A nanobody against a Veillonella helix-turn-helix protein

A tryptophan on a helix was the landmark of this site, a broad aromatic ring among charged and hydrophobic neighbours. It belonged to our target, a DNA-binding helix-turn-helix protein from an unclassified Veillonella, and the binder facing it was a nanobody of 113 residues. All the structures and binding outcomes here were computed, and none was measured.

The target sequence was: MGTHLQSMESMPEYEEFCICLGRKIAWVRRCQGLSQKELSKRCGISPSYLAKIEGAKGSLGTSVQVLYLIAKTLQVDVATLVCHDEIDYQRVRMYKIKQRVMGYESNQLH

The starting nanobody was: QVQLQESGGGLVQAGGSLRLSCAASGNIFSLPGMGWYRQAPGKEREFVAAILSERSTIYADSVKGRFTISRDNAKNTVYLQMNSLKPEDTAVYYCASESRDYWGQGTQVTVSS

Backbone model:
Amino acid sequence: MGTHLQSMESMPEYEEFCICLGRKIAWVRRCQGLSQKELSKRCGISPSYLAKIEGAKGSLGTSVQVLYLIAKTLQVDVATLVCHDEIDYQRVRMYKIKQRVMGYESNQLH
Amino acid sequence: QVQLQESGGGLVQAGGSLRLSCAASGNIFSLPGMGWYRQAPGKEREFVAAILSERSTIYADSVKGRFTISRDNAKNTVYLQMNSLKPEDTAVYYCASESRDYWGQGTQVTVSS
């Protein structure tokens, strides 16, 4: 694959990346039938911390070590969790648009 | 409610190919994803592959590179293309919703040497 003009236009904002990452982790976890409590226990992290990662609260992100442990527990490559496509980002952007529209309507109502 | 029905199983020679289908009825495509699982005699059910979108697919290590999951939203159907089949792939294959609340009845795949 050429790198001539791999446009940074497709690169998401960090917040969008964190939301996609958290949603991907949750999706893979659910595909394997694991609760947040079960996955966090196997990874050696708190259920609260996993919930923050999956929900991307405050654009938390996480360490490479925690991502590795999550991927290993879920039996996927780390790349599977961090490699997002346009459909993944479209879903995040549509959610953000809906939140802005609802917030705009609230402001208009006083 | 979601109902799932698998088809496409059968007997195939090692090295051959087979395509499984999972037809969904109900509100399945409003959910994040669907997956394939398999259970060989005397073994626990194991994860095979799952799909949320064209590029949001995951595979068990044992099938990576040989199996491809895909979906046709117009038909509410998910497919599992199985290439380079091995006797170890012999199992009953089940499709399931992402929540694992809905399962198909299973389709037998037998790979002979």

Residues were numbered sequentially along each chain, without an antibody numbering scheme. At the start, that tryptophan, Trp27, lay against the binder's Ala50, Leu52, Ser56 and Ile58 in the CDR2 loop and Glu98 in CDR3. Glu98 also formed a salt bridge with target Arg30. Binder Ser53 made a hydrogen bond to target Asp85, and Tyr37, in the nanobody's framework, made one to the backbone of target Cys31.

The first trial was p.Arg55Ile in CDR2, and its predicted effect on binding was an improvement. The arginine had only grazed target Asp85, whereas isoleucine settled against Cys83, His84 and Asp85, and binder Glu54 gained a backbone hydrogen bond to that aspartate. A compact, branched side chain apparently fitted this target loop better than a long, flexible, charged one. The substitution was carried forward.

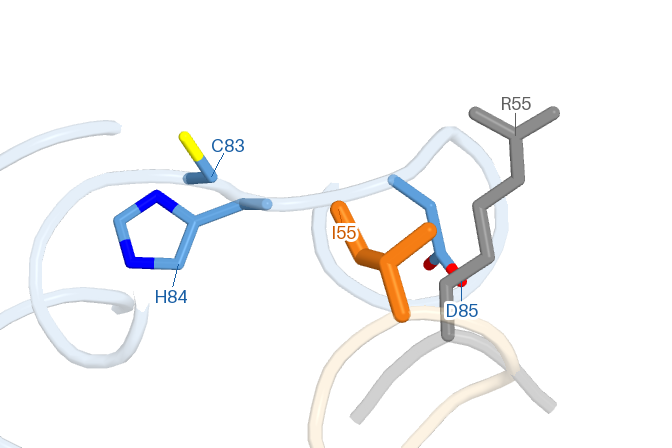
The p.Arg55Ile substitution, with the old side chain in gray, the new one in orange, and target Cys83, His84 and Asp85 in blue. Dashes in these pictures mark polar contacts in a single prediction; the text counts only contacts that most of the models share.

The second trial, p.Leu52Tyr in CDR2, left the modelled interaction essentially undisturbed. Like leucine, tyrosine rested on target Lys24 and Trp27. It added contact with target Asp88 and a backbone hydrogen bond to Arg91, while binder Ser56 came against Lys24. The extra contacts brought no clear advantage, so leucine stayed.

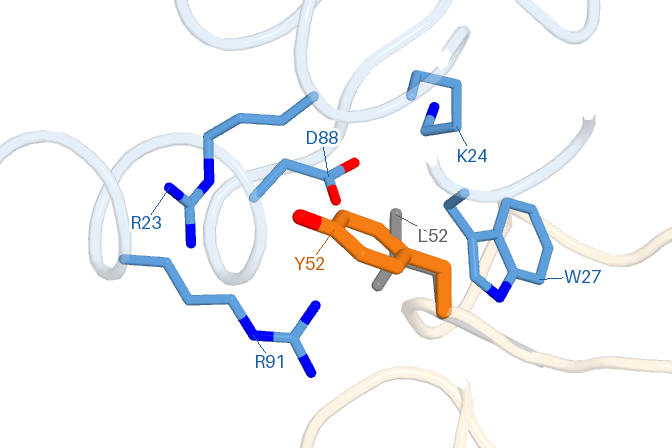
The p.Leu52Tyr substitution among target Lys24, Trp27, Asp88 and Arg91.

The third trial, p.Glu98Ile in CDR3, greatly weakened predicted affinity relative to the best design so far. Glutamate had leaned on target Trp27 and paired with Arg30; with isoleucine, the nanobody could not be placed reliably. Loss of the charge pair was a plausible cause, and glutamate was kept.

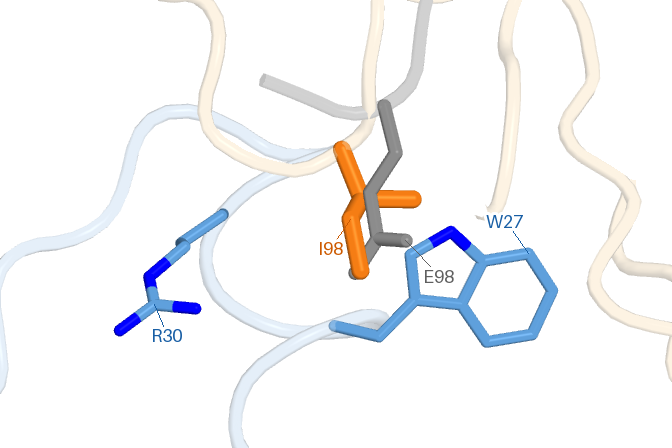
The p.Glu98Ile substitution beside target Trp27 and Arg30.

After p.Ile58Glu in CDR2, the fourth trial, computed affinity was much lower. Isoleucine had covered a hydrophobic patch made of target Trp27, Val28, Cys31 and Val76. The variant gave no trustworthy pose, but burying a carboxylate there would probably have stripped away its water with little in return. Isoleucine remained.

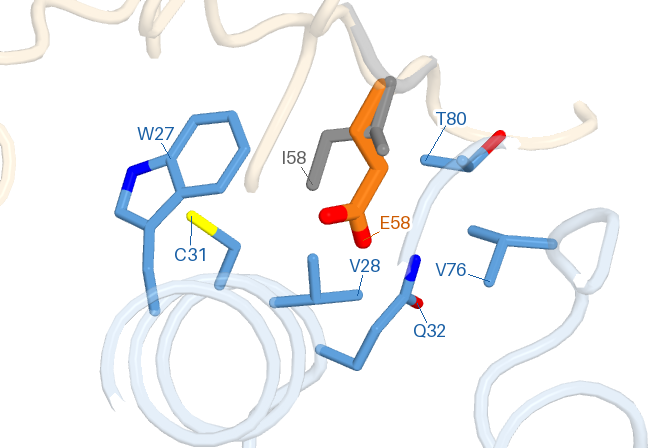
The p.Ile58Glu substitution laid onto the earlier design's pose, with target Trp27, Val28, Cys31 and Val76.

The fifth trial, p.Glu98Asp in CDR3, seemed to matter little for predicted binding. Aspartate, though a carbon shorter, preserved both the contact with target Trp27 and the salt bridge to Arg30. That suggested the negative charge counted for more than the exact reach. With nothing gained, the design retained Glu98.

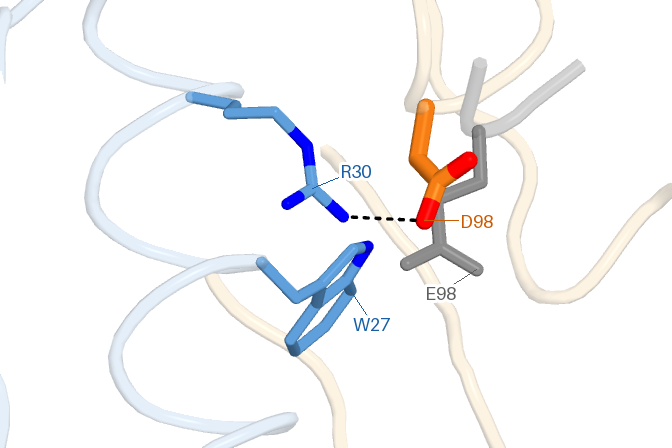
The p.Glu98Asp substitution next to target Trp27 and Arg30.

The sixth trial put p.Glu98Trp at the same position, and expected affinity was reduced. No dependable pose emerged to show what replaced glutamate's contacts with target Trp27 and Arg30. Like isoleucine, tryptophan could not form a salt bridge, which again pointed to the value of an acid here. It was not kept.

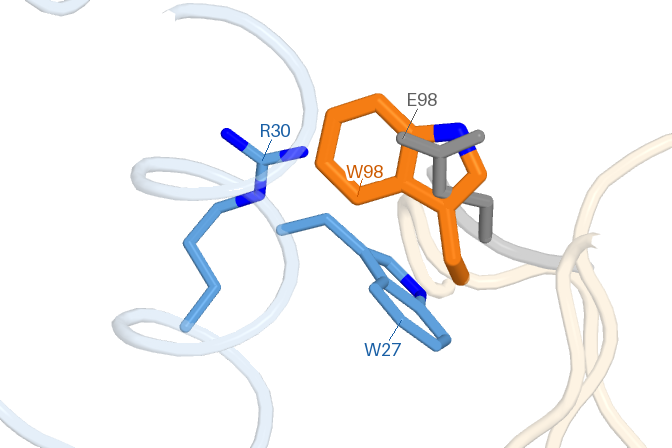
The p.Glu98Trp substitution overlaid on the earlier design's pose, near target Trp27 and Arg30.

The seventh trial was p.Pro32Tyr in CDR1, and judged against the best design so far, its predicted effect was a large improvement. Proline and tyrosine alike only brushed target Arg91, so the local contacts did not explain it. Elsewhere, binder Leu31 gained contact with target Gln90, framework Phe47 met target Gln32, and binder Tyr37 regained its hydrogen bond to the backbone of target Cys31. Hydrogen bonds from binder Ser53 to target Asp88 and from the binder's Glu54 backbone to target Asp85 were lost. Tyrosine may have reshaped the loop and reseated the nanobody. It was carried forward alongside Ile55.

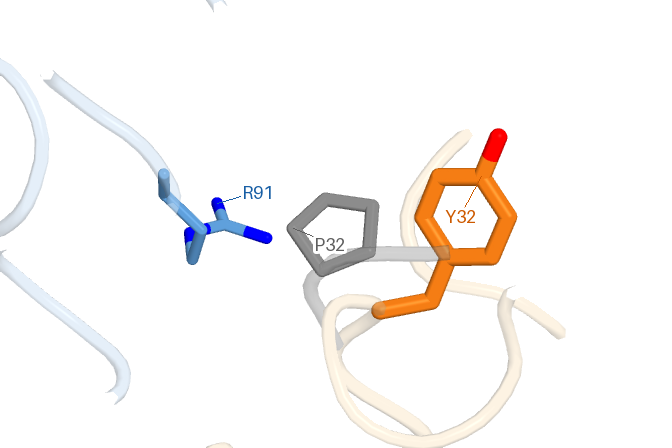
The p.Pro32Tyr substitution with target Arg91.

With p.Ser56Gly in CDR2, the eighth trial, the modelled interaction was severely undermined. Serine had hydrogen-bonded to target Lys24 and nestled against Trp27; glycine lost the bond and hardly reached the ring. The missing hydroxyl, perhaps together with a looser backbone, was the likely cause. Serine stayed.

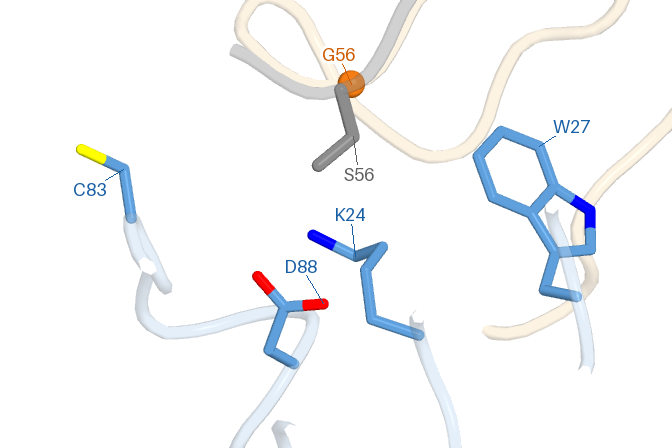
The p.Ser56Gly substitution amid target Lys24, Trp27, Cys83 and Asp88.

The ninth trial, p.Leu31Tyr in CDR1, left predicted affinity about as it was. Tyrosine kept leucine's contacts with target Gln90, Arg91 and Met94 and the backbone hydrogen bond to Arg91, but not the contact with Ile87. This stretch of helix seemed to accept either bulky side chain, and a backbone bond would be available to both. Leucine was retained.

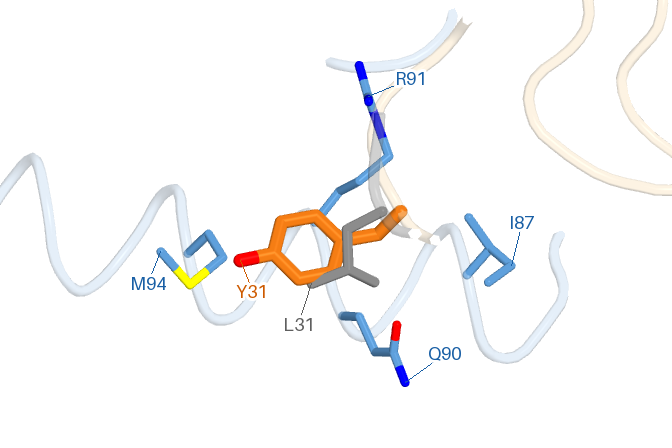
The p.Leu31Tyr substitution facing target Ile87, Gln90, Arg91 and Met94.

After p.Ser56Tyr in CDR2, the tenth trial, computed affinity was far lower. Serine had fitted beside target Lys24 and Trp27, while the variant had no convincing placement. Tyrosine also offered a hydroxyl, but on a ring that was probably too large for the space. It was set aside.

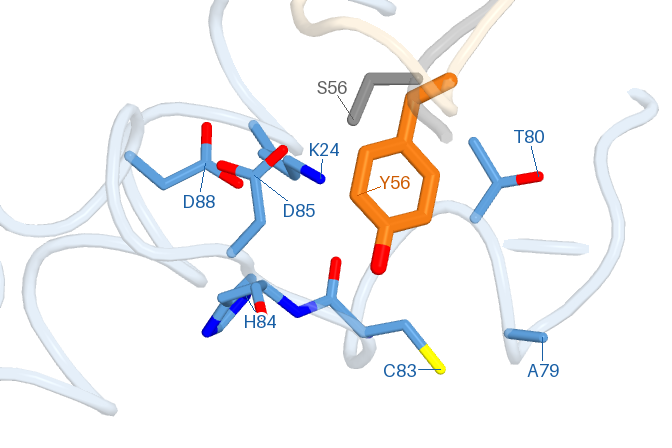
The p.Ser56Tyr substitution with target residues including Lys24, Thr80, Cys83 and Asp88.

The eleventh trial, p.Ser56Thr, appeared to make little difference to predicted binding. Threonine preserved the hydrogen bond to target Lys24 and the contact with Trp27, and also pressed against the lysine. Taken with glycine and tyrosine, this suggested that the position suited a small side chain bearing a hydroxyl. The best design so far kept its serine.

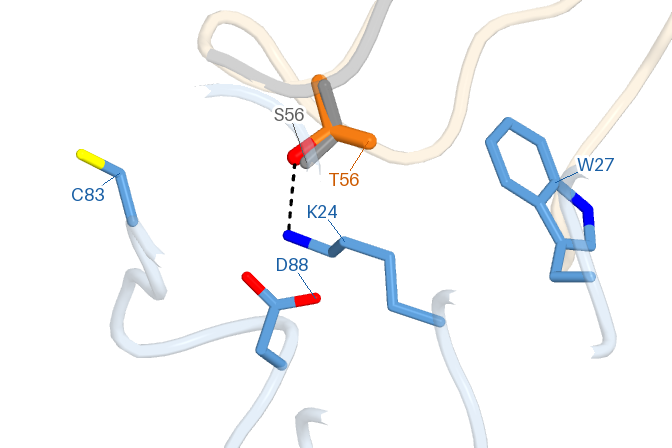
The p.Ser56Thr substitution near target Lys24, Trp27, Cys83 and Asp88.

In the twelfth trial, p.Ser53Lys in CDR2, expected affinity was sharply reduced. Serine had hydrogen-bonded to target Asp85 and touched Ile87. You might have expected lysine to pair with the aspartate, yet no reliable complex emerged. Its length may have been unsuitable at such close quarters, and serine remained.

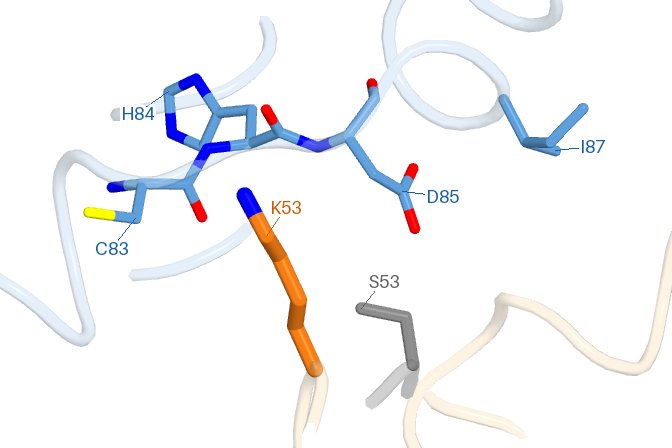
The p.Ser53Lys substitution beside target Cys83, His84, Asp85 and Ile87.

The thirteenth trial repeated p.Leu52Tyr in CDR2, and its predicted effect on binding was a large reduction. Leucine by now lay against target Trp27, Ile87 and Arg91. Tyrosine exchanged Ile87 for Asp88 and added a backbone hydrogen bond to Arg91. Binder Ser53 and Glu54 recovered their hydrogen bonds to target Asp88 and Asp85, respectively, but Glu54 brought its negative charge close to that of Asp85, and binder Leu31 lost target Gln90. Repulsion and lost packing may have outweighed the new bonds. A substitution that had been neutral with the binder's Pro32 was thus costly with Tyr32, and it was dropped.

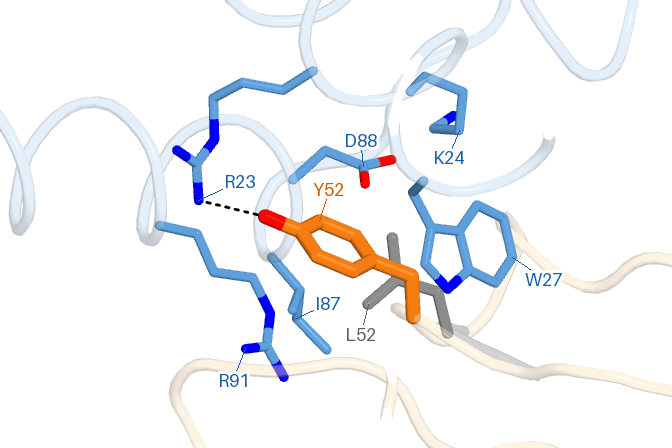
The p.Leu52Tyr substitution among target Lys24, Trp27, Ile87, Asp88 and Arg91.

With p.Leu52Lys, the fourteenth trial, the modelled interaction was badly undermined. Lysine held on to target Trp27 but lost Ile87 and Arg91. Although binder Tyr32 came against Arg91, binder Leu31 lost its backbone bond to that arginine and its contact with target Gln90, and binder Ser53 parted from Ile87. A positive charge probably sat poorly between hydrophobic side chains and an arginine. Leucine stayed.

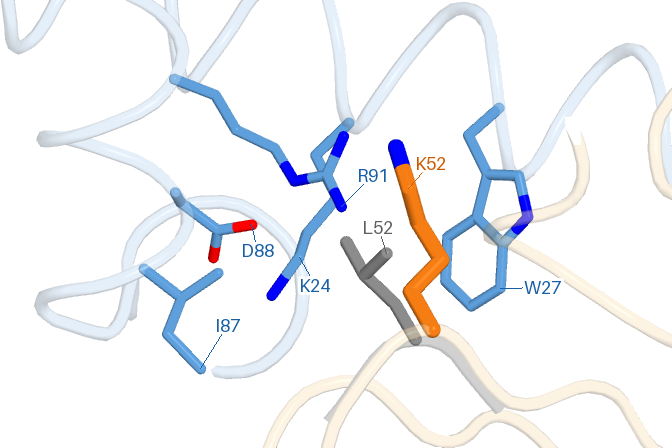
The p.Leu52Lys substitution with target Lys24, Trp27, Ile87, Asp88 and Arg91.

The fifteenth trial, p.Ile55Gly in CDR2, weakened predicted affinity greatly. Isoleucine had rested on target His84 and Asp85, and with glycine the pose became uncertain. As in the comparison with arginine, this target loop seemed to reward a side chain that could pack snugly against it. Isoleucine was kept.

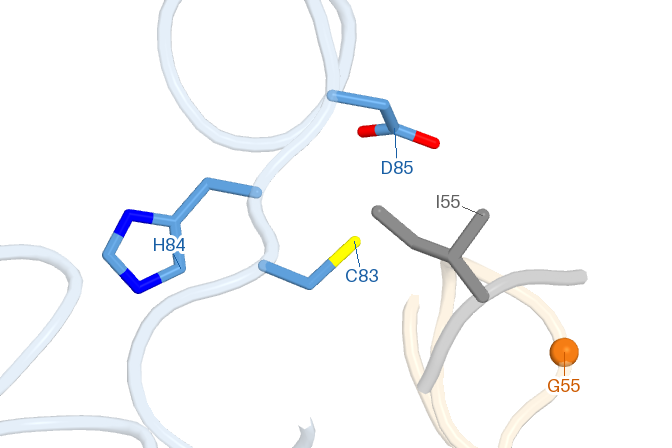
The p.Ile55Gly substitution alongside target Cys83, His84 and Asp85.

After p.Tyr32Ser in CDR1, the sixteenth trial, computed affinity was much lower. Serine made a backbone hydrogen bond to target Arg91, which tyrosine had merely skimmed. However, binder Leu31 lost its own bond to Arg91 and its contact with target Gln90, and binder Phe47 left target Gln32. This supported an indirect role for tyrosine in positioning other residues, and it remained.

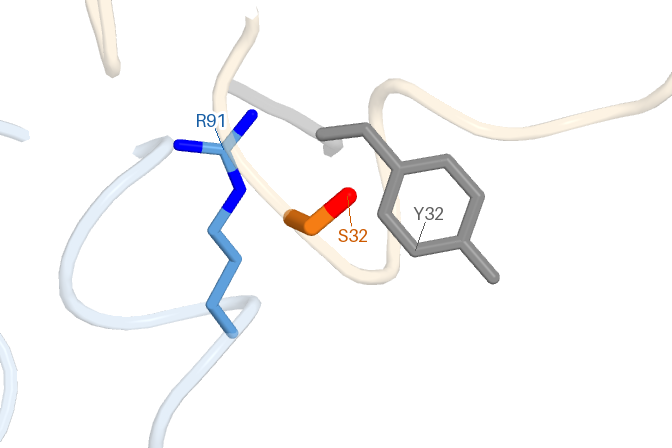
The p.Tyr32Ser substitution near target Arg91.

The best design overall therefore carried p.Pro32Tyr and p.Arg55Ile. It was predicted to bind far better than the starting nanobody, and its interface was modelled with confidence.

Its sequence was: QVQLQESGGGLVQAGGSLRLSCAASGNIFSLYGMGWYRQAPGKEREFVAAILSEISTIYADSVKGRFTISRDNAKNTVYLQMNSLKPEDTAVYYCASESRDYWGQGTQVTVSS

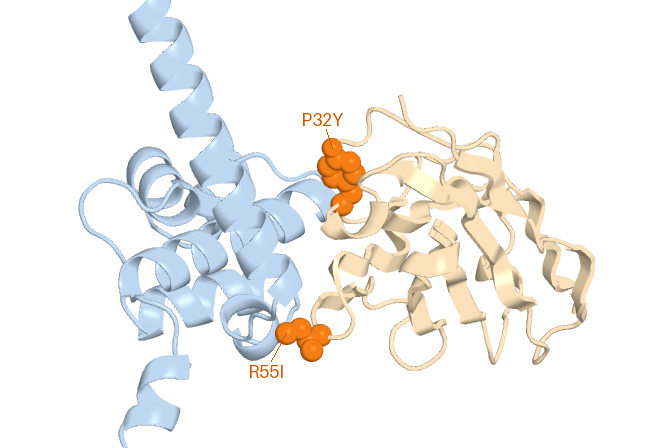
The whole final complex, with the target in pale blue, the binder in pale orange, and the side chains from p.Pro32Tyr and p.Arg55Ile as orange spheres.

So what did this target want from a binder? Around its Trp27, the predictions favored aliphatic side chains at binder positions 52 and 58, serine or threonine at 56 to reach target Lys24, and either acid at 98 to pair with target Arg30. Along the target loop holding His84 and Asp85, they favored a small serine at binder position 53 and a branched isoleucine at 55. In CDR1, leucine or tyrosine served at 31, and tyrosine was preferred at 32 despite its scant direct contact. They argued against lysine at 52 or 53, glutamate at 58, glycine at 55 or 56, a bulky ring at 56, hydrophobic replacements at 98, proline or serine at 32, and tyrosine at 52 once Tyr32 was in place.